The target is the addiction module toxin RelE from Pandoraea.

Target sequence: MPVARNRATETGQERIRIFVTRKFAGDARNAGIANDQLYKVAREWASRGVGGNPLGAGVVKARLRNGDFRALFLEKEEIWIIFAYLFDKQDEKNVGPKTLTGFKKLAKDFKNLPAKAFEEMLRSGALVEICKND

Starting nanobody, numbered sequentially along the chain: DVQLQESGGGSVQAGGSLTLSCTASGLTIGVEFEGWYRQAPGKERELIATILGGGKRWYKDSVQGRFIITRDNTGDNTKSTVTLQMNRLKPEDTAVYYCNTISFGLFNSTWGQGTRVTVSS

Folding the sequences together gives this model.
């Protein structure tokens, strides 16, 4: 059982911003996973520390579509959540060790990007922001 | 796997120019980030320039107007070259320069080995 994360002292909850990669967006669309589920999962994790299994380095695994799918997302500065990898539980019960190691290295380097450079990345459209009521 | 090869470093007098190249292989599509960092002795590595999908560019204030990042995807689809044209170099630009790519789809953050740039006054 994943252990719920307590975030009772978190401030700035309404400022959290949620993004998907272009590949994740396509995979989610093909899997019938709507943006409102992604929004709810990210918000519950950010505000209450529930619904996710932290894997280290700011990488979190979460269940989607009644547990049929898993997503990996990363947190940056506790105000940005980026969904990046989606897999069907039937095809893959867990992330392989090489893939997880690579994603953790990626997450560490991504978290170290200066905020201004990250904002330009968002402006470029490399990541797609999702909002409430999408 | 993504592999990066850097070249073009060297020594130059202040006011001079250098062009750094970073050739990536194993990239066919869809990186979220390509950029140049530098690390001066005893300092932390700092991001100085990026080029993203669609050609959008970002520069750190200290290099804005002097450095130009470009991408050349000519040739086969398995290779990409990103260059950093560095003009009007100053002694404070002395550092080891690294290129980096981040691809969420490939679960990969890859760094080059670094190329040294020395700018003498």
């Amino acid at each position: 059982m994943p252990v719920a994360r307590n975030r009772a002292t978190e401030t700035g909850q309404e400022r959290i911003r949620i993004f998907v990669t272009r590949k994740f967006a396509g995979d989610a669309r093909n899997a019938g996973i709507a943006n409102d589920q992604l929004y709810k999962v990210a918000r519950e994790w950010a505000s209450r520390g529930v619904g996710g299994n932290p894997l280290g380095a700011g990488v979190v695994k979460a269940r989607l579509r009644n547990g049929d799918f898993r997503a990996l997302f990363l947190e940056k500065e506790e105000i940005w959540i980026i969904f990046a990898y989606l897999f069907d539980k039937q095809d893959e019960k867990n992330v392989g060790p090489k893939t997880l190691t690579g994603f953790k290295k990626l997450a560490k380097d991504f978290k170290n990007l200066p905020a201004k450079a990250f904002e330009e990345m968002l402006r470029s459209g490399a990541l797609v922001e999702i909002c409430k009521n999408d | 796997d993504v592999q990066l090869q850097e070249s073009g470093g060297g020594s130059v007098q202040a006011g001079g120019s250098l062009t750094l190249s970073c050739t990536a292989s194993g990239l066919t599509i869809g990186v979220e980030f390509e950029g140049w960092y530098r690390q001066a002795p005893g300092k932390e590595r700092e991001l100085i320039a990026t080029i993203l999908g669609g050609g959008k560019r970002w520069y750190k204030d200290s290099v804005q107007g002097r450095f130009i990042i470009t991408r050349d995807n000519t040739g086969d689809n398995t290779k990409s070259t990103v260059t950093l044209q560095m003009n009007r170099l100053k002694p404070e630009d002395t550092a080891v320069y690294y290129c980096n790519t981040i691809s969420f789809g490939l679960f990969n953050s890859t760094w080059g080995q670094g190329t040294r740039v020395t700018v003498s006054s």

All structures and binding effects described here are computed predictions, and none has been measured.

## Variant 1

G53A in CDR2 with T110G in CDR3 underperforms the starting design in silico by a wide margin. Binder Gly53 only grazes target Ser124 beforehand, and binder Thr110 has no lasting contact. The variant yields no reliable binding mode, which these contacts do not explain. Adding or removing a glycine changes backbone freedom, so altered loop shape is one possibility.

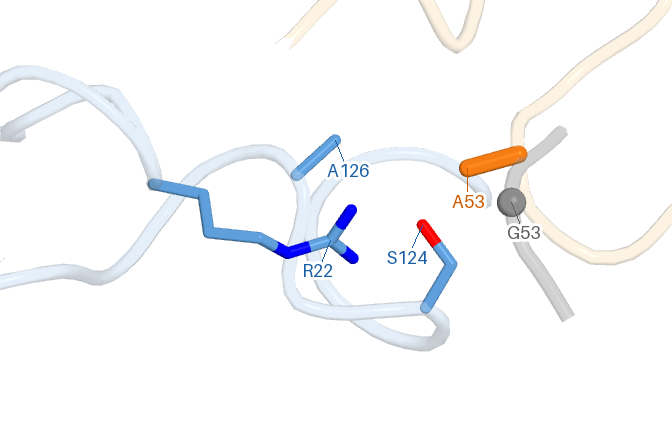
G53A near target Arg22, Ser124 and Ala126, with the old side chain in gray, the new one in orange and target residues in blue. The close-ups each come from a single predicted structure, whose polar contacts are dashed; a bond that most other predictions lack is treated as absent in the text.

## Variant 2

With E32Y in CDR1 and W58D in CDR2, binding is predicted to be much worse. In the starting design, binder Trp58 rests against target Ala117 and Glu120, while binder Glu32 merely brushes Thr21, Met121, Ala126 and Leu127. The variant cannot be placed with confidence. Aspartate would remove a broad packing surface and bring a negative charge near Glu120, although the bulkier Tyr32 may also contribute.

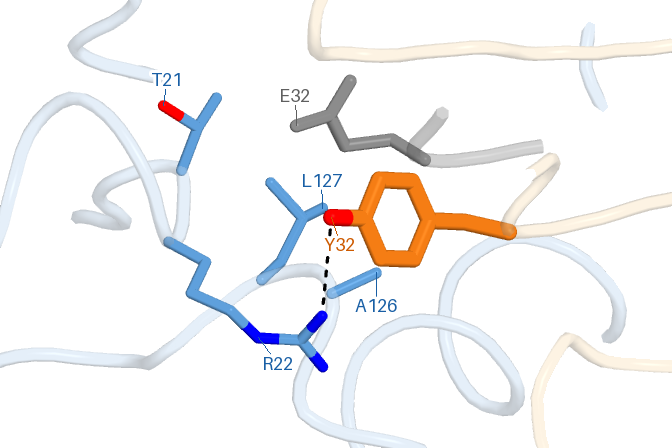
E32Y near target Thr21, Arg22, Ala126 and Leu127.

## Variant 3

The CDR3 pair S103F and F107L also falls far below the starting design in silico. Binder Phe107 originally lies against target Tyr85, Thr99 and Phe103, and binder Ser103 makes only glancing contact with Leu106. No dependable complex emerges. Leucine keeps position 107 hydrophobic, whereas replacing serine with a large ring is more drastic and could disturb the loop, but this variant does not separate the two.

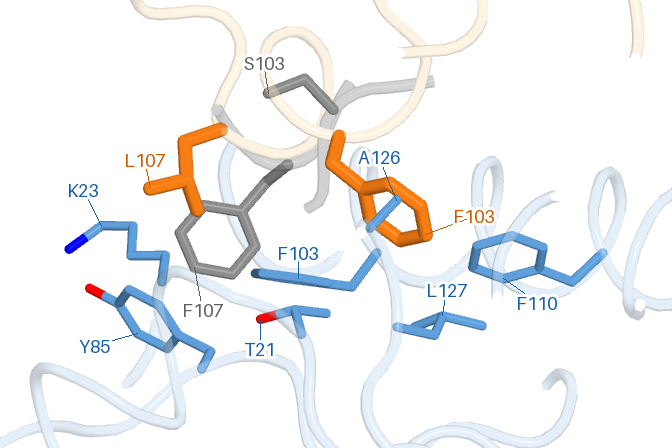
F107L and S103F with target Thr21, Lys23, Tyr85, Phe103, Phe110, Ala126 and Leu127.

## Variant 4

Combining I102N and T110S, both in CDR3, gives much worse predicted binding. Binder Ile102 normally sits against the helical target residues Leu106 and Phe110, and the variant has no well-defined placement. A polar amide is a poor match for that nonpolar surface. It seems a likelier cause than the conservative change at binder Thr110, which has no persistent target partner.

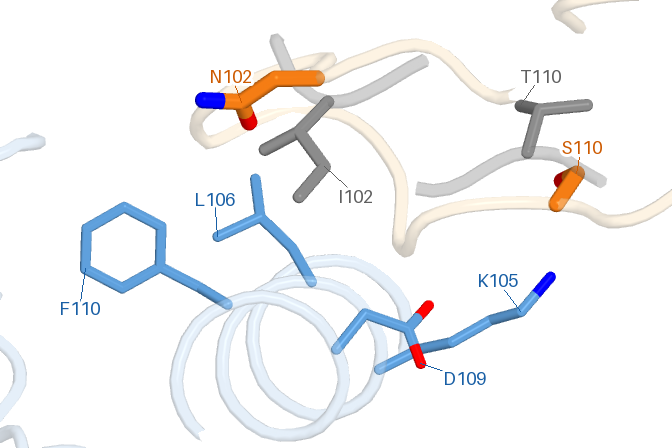
I102N and T110S, overlaid on the earlier design's pose, with target Lys105, Leu106, Asp109 and Phe110.

## Variant 5

K56Y in CDR2 together with F104E in CDR3 underperforms heavily in silico. In the starting design, binder Phe104 occupies a largely hydrophobic pocket lined by target Thr21, Leu74, Ile82, Ala84, Phe103, Leu106 and Phe110. Binder Lys56 only skims Glu120. Burying a carboxylate in this pocket would be costly, which probably explains why no credible complex forms, though losing the lysine's charge may add to the effect.

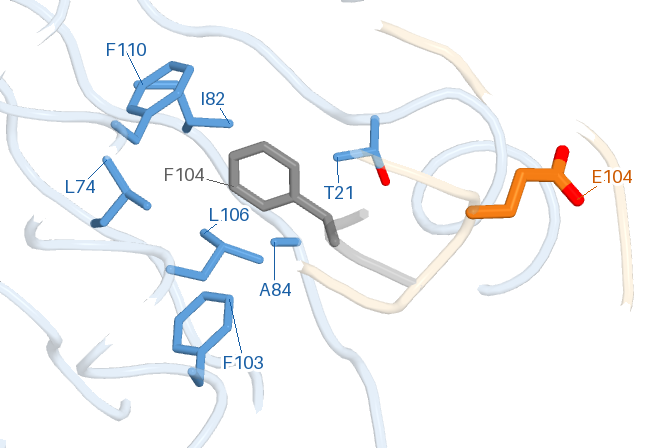
F104E, overlaid on the earlier design's pose, among target Thr21, Leu74, Ile82, Ala84, Phe103, Leu106 and Phe110.

## Variant 6

The variant carrying L52Y in CDR2 and F104V in CDR3 is predicted to bind worse than the starting design. Of the pocket residues, binder Val104 reaches only target Thr21 and Phe110. Binder Tyr52 keeps Glu120 but exchanges Met121 and Ser124 for Lys116 and Ala117.

The nanobody also shifts on the target: its Glu32 settles against Met121, while its Trp58 leaves Ala117 and its Ile102 leaves Leu106. Valine appears too small to fill the pocket, although the tyrosine may share responsibility.

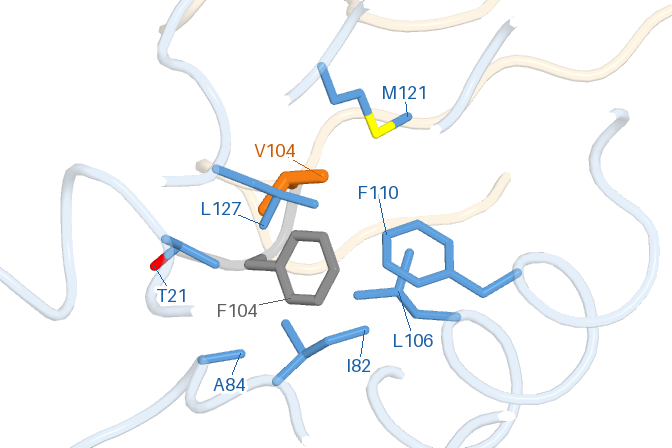
F104V with target Thr21, Ile82, Ala84, Leu106, Phe110, Met121 and Leu127.

## Variant 7

Predicted binding drops sharply with E32R in CDR1 and L52H in CDR2. Binder Leu52 originally lies along target Glu120, Met121 and Ser124, whereas binder Glu32 is peripheral. The variant finds no convincing orientation. The more polar histidine may suit the surface near Met121 less well, and arginine adds length and reverses a charge, so either could be responsible. The starting design remains the running best.

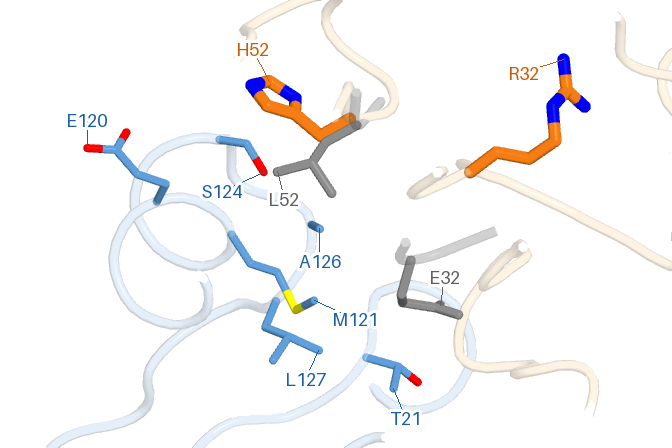
L52H and E32R, overlaid on the earlier design's pose, with target Thr21, Glu120, Met121, Ser124, Ala126 and Leu127.

## Variant 8

F107L paired with N108R, both in CDR3, outperforms the starting design in silico by a wide margin. Binder Leu107 gives up target Thr99, retains Tyr85 and Phe103, and gains a backbone-to-backbone hydrogen bond with Phe103. Binder Arg108 lies against target Gly102, which the asparagine only grazed. Elsewhere, binder Trp58 trades Ala117 for Lys116, Leu52 loses Met121, and Ile102 loses Phe110.

The smaller leucine may let the loop approach the target helix, while the long arginine covers the surface left open by a glycine. Neither can be credited alone. Since F107L also appears in variant 3, that earlier loss probably reflects S103F or the absence of Arg108. Both substitutions are carried forward in the new running best.

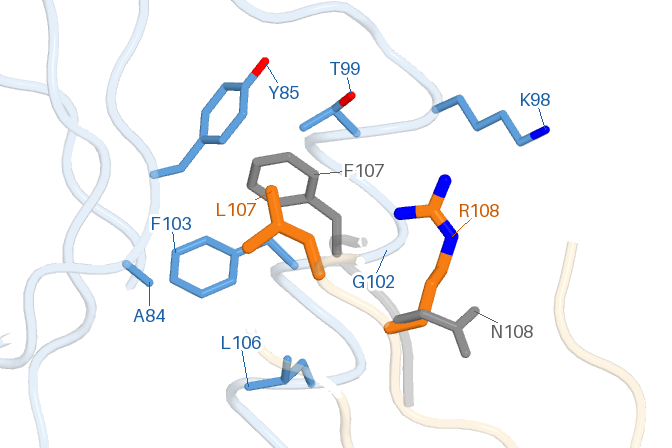
F107L and N108R with target Ala84, Tyr85, Lys98, Thr99, Gly102, Phe103 and Leu106.

## Variant 9

Introducing F104M and L107M into CDR3 leads to worse predicted binding than the running best. Binder Phe104 now contacts target Thr21, Leu106, Phe110 and Leu127, and methionine keeps these partners except for swapping Leu127 for Met121. Binder Met107 still meets Tyr85 and Phe103 but lacks the backbone hydrogen bond. Binder Ile102 loses Leu106, and Glu32 gains Met121. Both replacements are hydrophobic, suggesting that shape and rigidity matter as well as nonpolar character.

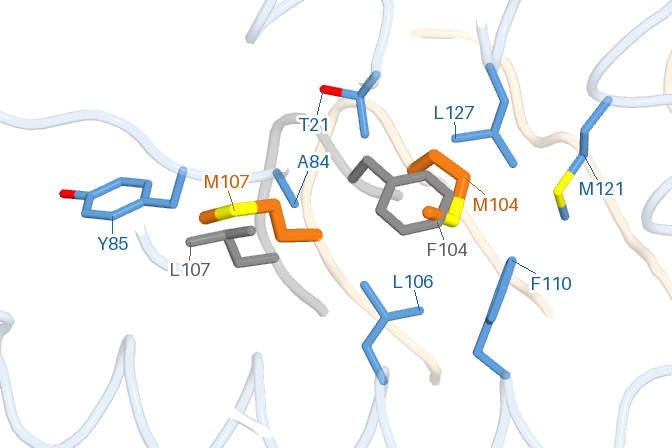
F104M and L107M with target Thr21, Ala84, Tyr85, Leu106, Phe110, Met121 and Leu127.

## Variant 10

F33G in CDR1 plus S109D in CDR3 strongly underperforms the running best in silico. Before substitution, binder Phe33 covers target Leu113 and Met121, while binder Ser109 nestles against Leu106 and hydrogen-bonds to target Asp109. No reliable complex is obtained. An aspartate in place of the serine would face another carboxylate, making repulsion a plausible cause, though glycine could also loosen CDR1.

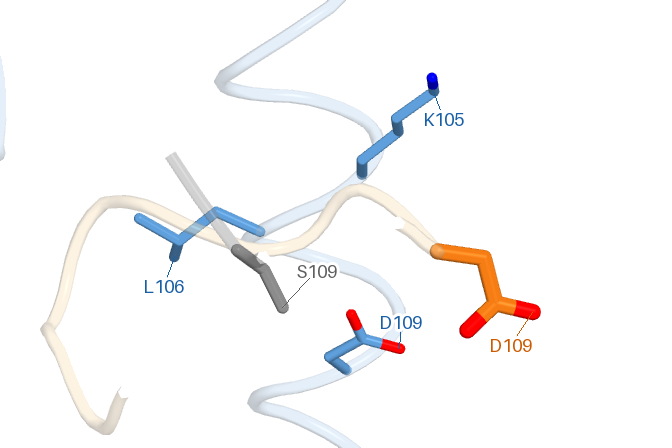
S109D, overlaid on the earlier design's pose, with target Lys105, Leu106 and Asp109.

## Variant 11

With F104I and L107M in CDR3, the design is predicted to bind worse than the running best. Binder Ile104 keeps target Thr21 and Phe110 and adds Met121, but loses Leu106 and Leu127. Binder Met107 stays on Phe103 without the backbone hydrogen bond and exchanges Tyr85 for Ala84.

Binder Ile102 again loses Leu106 and Glu32 gains Met121, while Leu52 moves from Glu120 to Lys116 and Trp58 leaves Lys116. Isoleucine may fill the pocket less well than a flat ring, but L107M, shared with variant 9, could account for both declines.

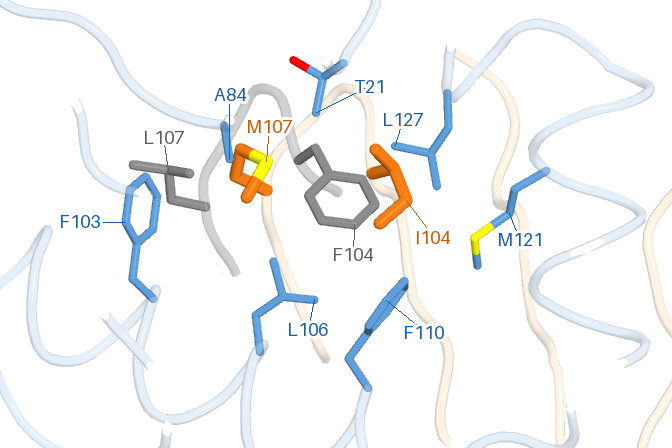
F104I and L107M with target Thr21, Ala84, Phe103, Leu106, Phe110, Met121 and Leu127.

## Variant 12

A large loss in predicted binding accompanies F33L in CDR1 and R108P in CDR3. In the running best, binder Phe33 meets target Leu113 and Met121, and binder Arg108 meets Gly102. The variant's placement is uncertain. Leucine preserves nonpolar character, so proline is the stronger suspect: it removes the arginine's reach and constrains the backbone between the contacting residues Leu107 and Ser109.

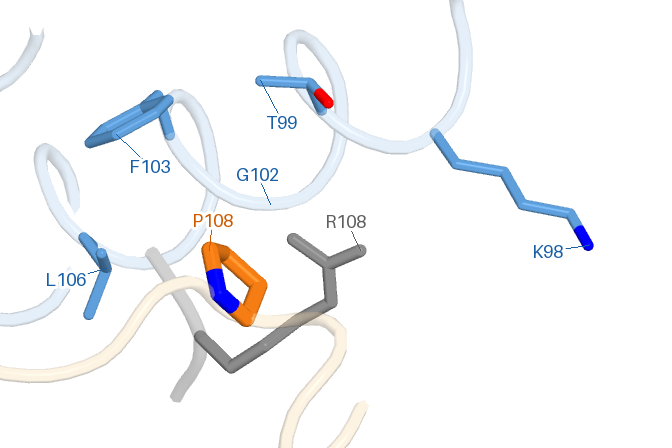
R108P near target Lys98, Thr99, Gly102, Phe103 and Leu106.

## Variant 13

The adjacent CDR3 substitutions R108D and S109L underperform markedly in silico. They replace the binder side chain lying over target Gly102 and the hydroxyl bonded to target Asp109, and no trustworthy binding mode remains. Aspartate is shorter than arginine and opposite in charge, while the leucine side chain cannot hydrogen-bond. Either change might unseat this part of the loop.

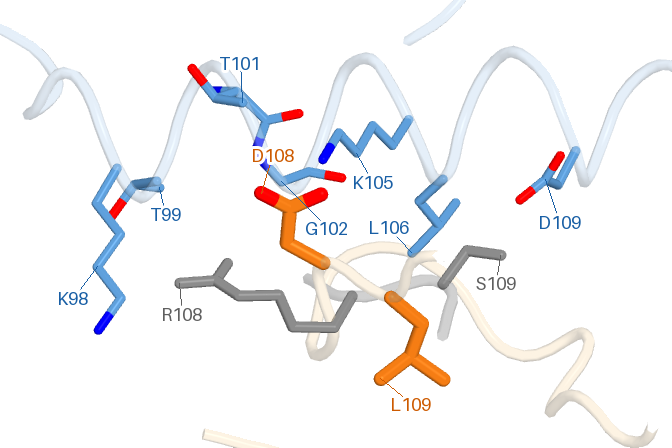
S109L and R108D, overlaid on the earlier design's pose, with target Lys98, Thr99, Thr101, Gly102, Lys105, Leu106 and Asp109.

## Variant 14

F104W with S109K, both in CDR3, is predicted to bind far worse than the running best. No clear complex forms. Tryptophan may be too large for the space that binder Phe104 fills between target Thr21, Leu106, Phe110 and Leu127. Lysine could in principle pair with target Asp109, but may not fit where the compact serine does.

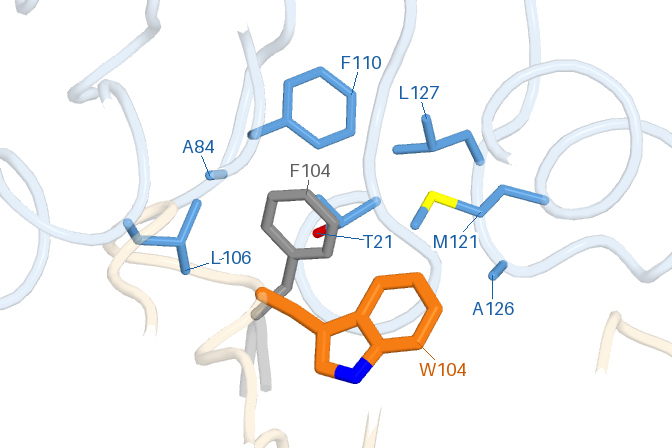
F104W, overlaid on the earlier design's pose, with target Thr21, Ala84, Leu106, Phe110, Met121, Ala126 and Leu127.

## Variant 15

F33S in CDR1 combined with G105D in CDR3 outperforms the running best in silico. Binder Ser33 keeps target Leu113 but releases Met121, which binder Glu32 now contacts. Binder Asp105, like the glycine before it, only brushes target Lys23. Binder Ser109 gains contact with Lys105, and Leu107 loses its backbone hydrogen bond.

The contacts do not clearly explain the gain, although loose attraction between Asp105 and Lys23 might help. Evidently, neither the ring at position 33 nor that hydrogen bond is essential in this context. Both substitutions are kept.

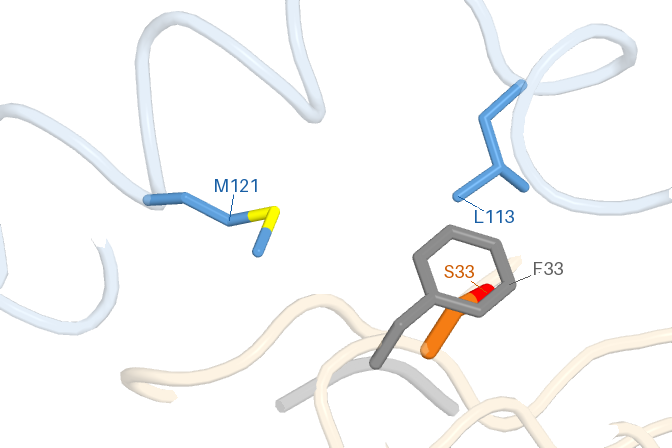
F33S with target Leu113 and Met121.

## The resulting design

Variant 15 is the best design overall, carrying F33S, G105D, F107L and N108R. Its interface is modelled with confidence, and it is predicted to bind far better than the starting nanobody.

Final sequence: DVQLQESGGGSVQAGGSLTLSCTASGLTIGVESEGWYRQAPGKERELIATILGGGKRWYKDSVQGRFIITRDNTGDNTKSTVTLQMNRLKPEDTAVYYCNTISFDLLRSTWGQGTRVTVSS

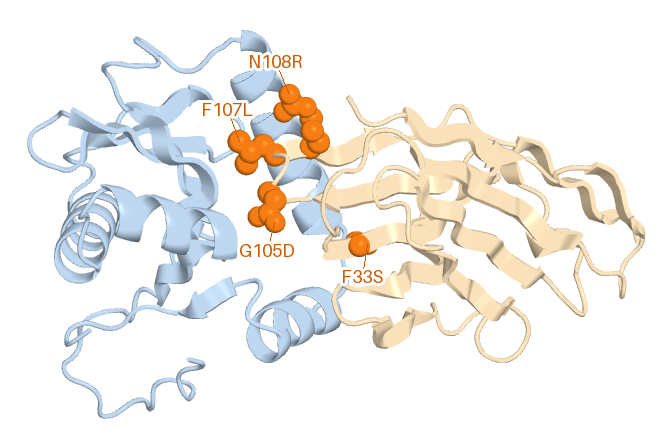
The whole final complex, with the target in pale blue, the binder in pale orange and side chains that differ from the start as orange spheres.

## What the predictions favor

The predictions favor a hydrophobic CDR3 core on the target's helix and neighboring strands. Binder Phe104 fits among target Thr21, Leu106, Phe110 and Met121, flanked by Ile102 on Leu106 and Leu113, and by Leu107 on Ala84, Tyr85 and Phe103. Leucine at 107 does well when accompanied by Arg108. Target Asp109 accepts hydrogen bonds from binder Ser109 and framework Trp111, and position 109 appears to need a small polar side chain.

Beyond this core, binder Leu47, Leu52 and Trp58 supply nonpolar surface along target Pro114, Lys116, Ala117 and Glu120. Binder Lys56 also meets Glu120, though it lies near the like-charged Arg123. Position 33 can be small when paired with Asp105, with Glu32 covering target Met121.

Because substitutions always come in pairs, individual effects remain inferences. The predictions argue against replacing Phe104 or Ser109, making position 102 polar, adding bulk at 103, placing aspartate at 58, or putting proline or aspartate at 108.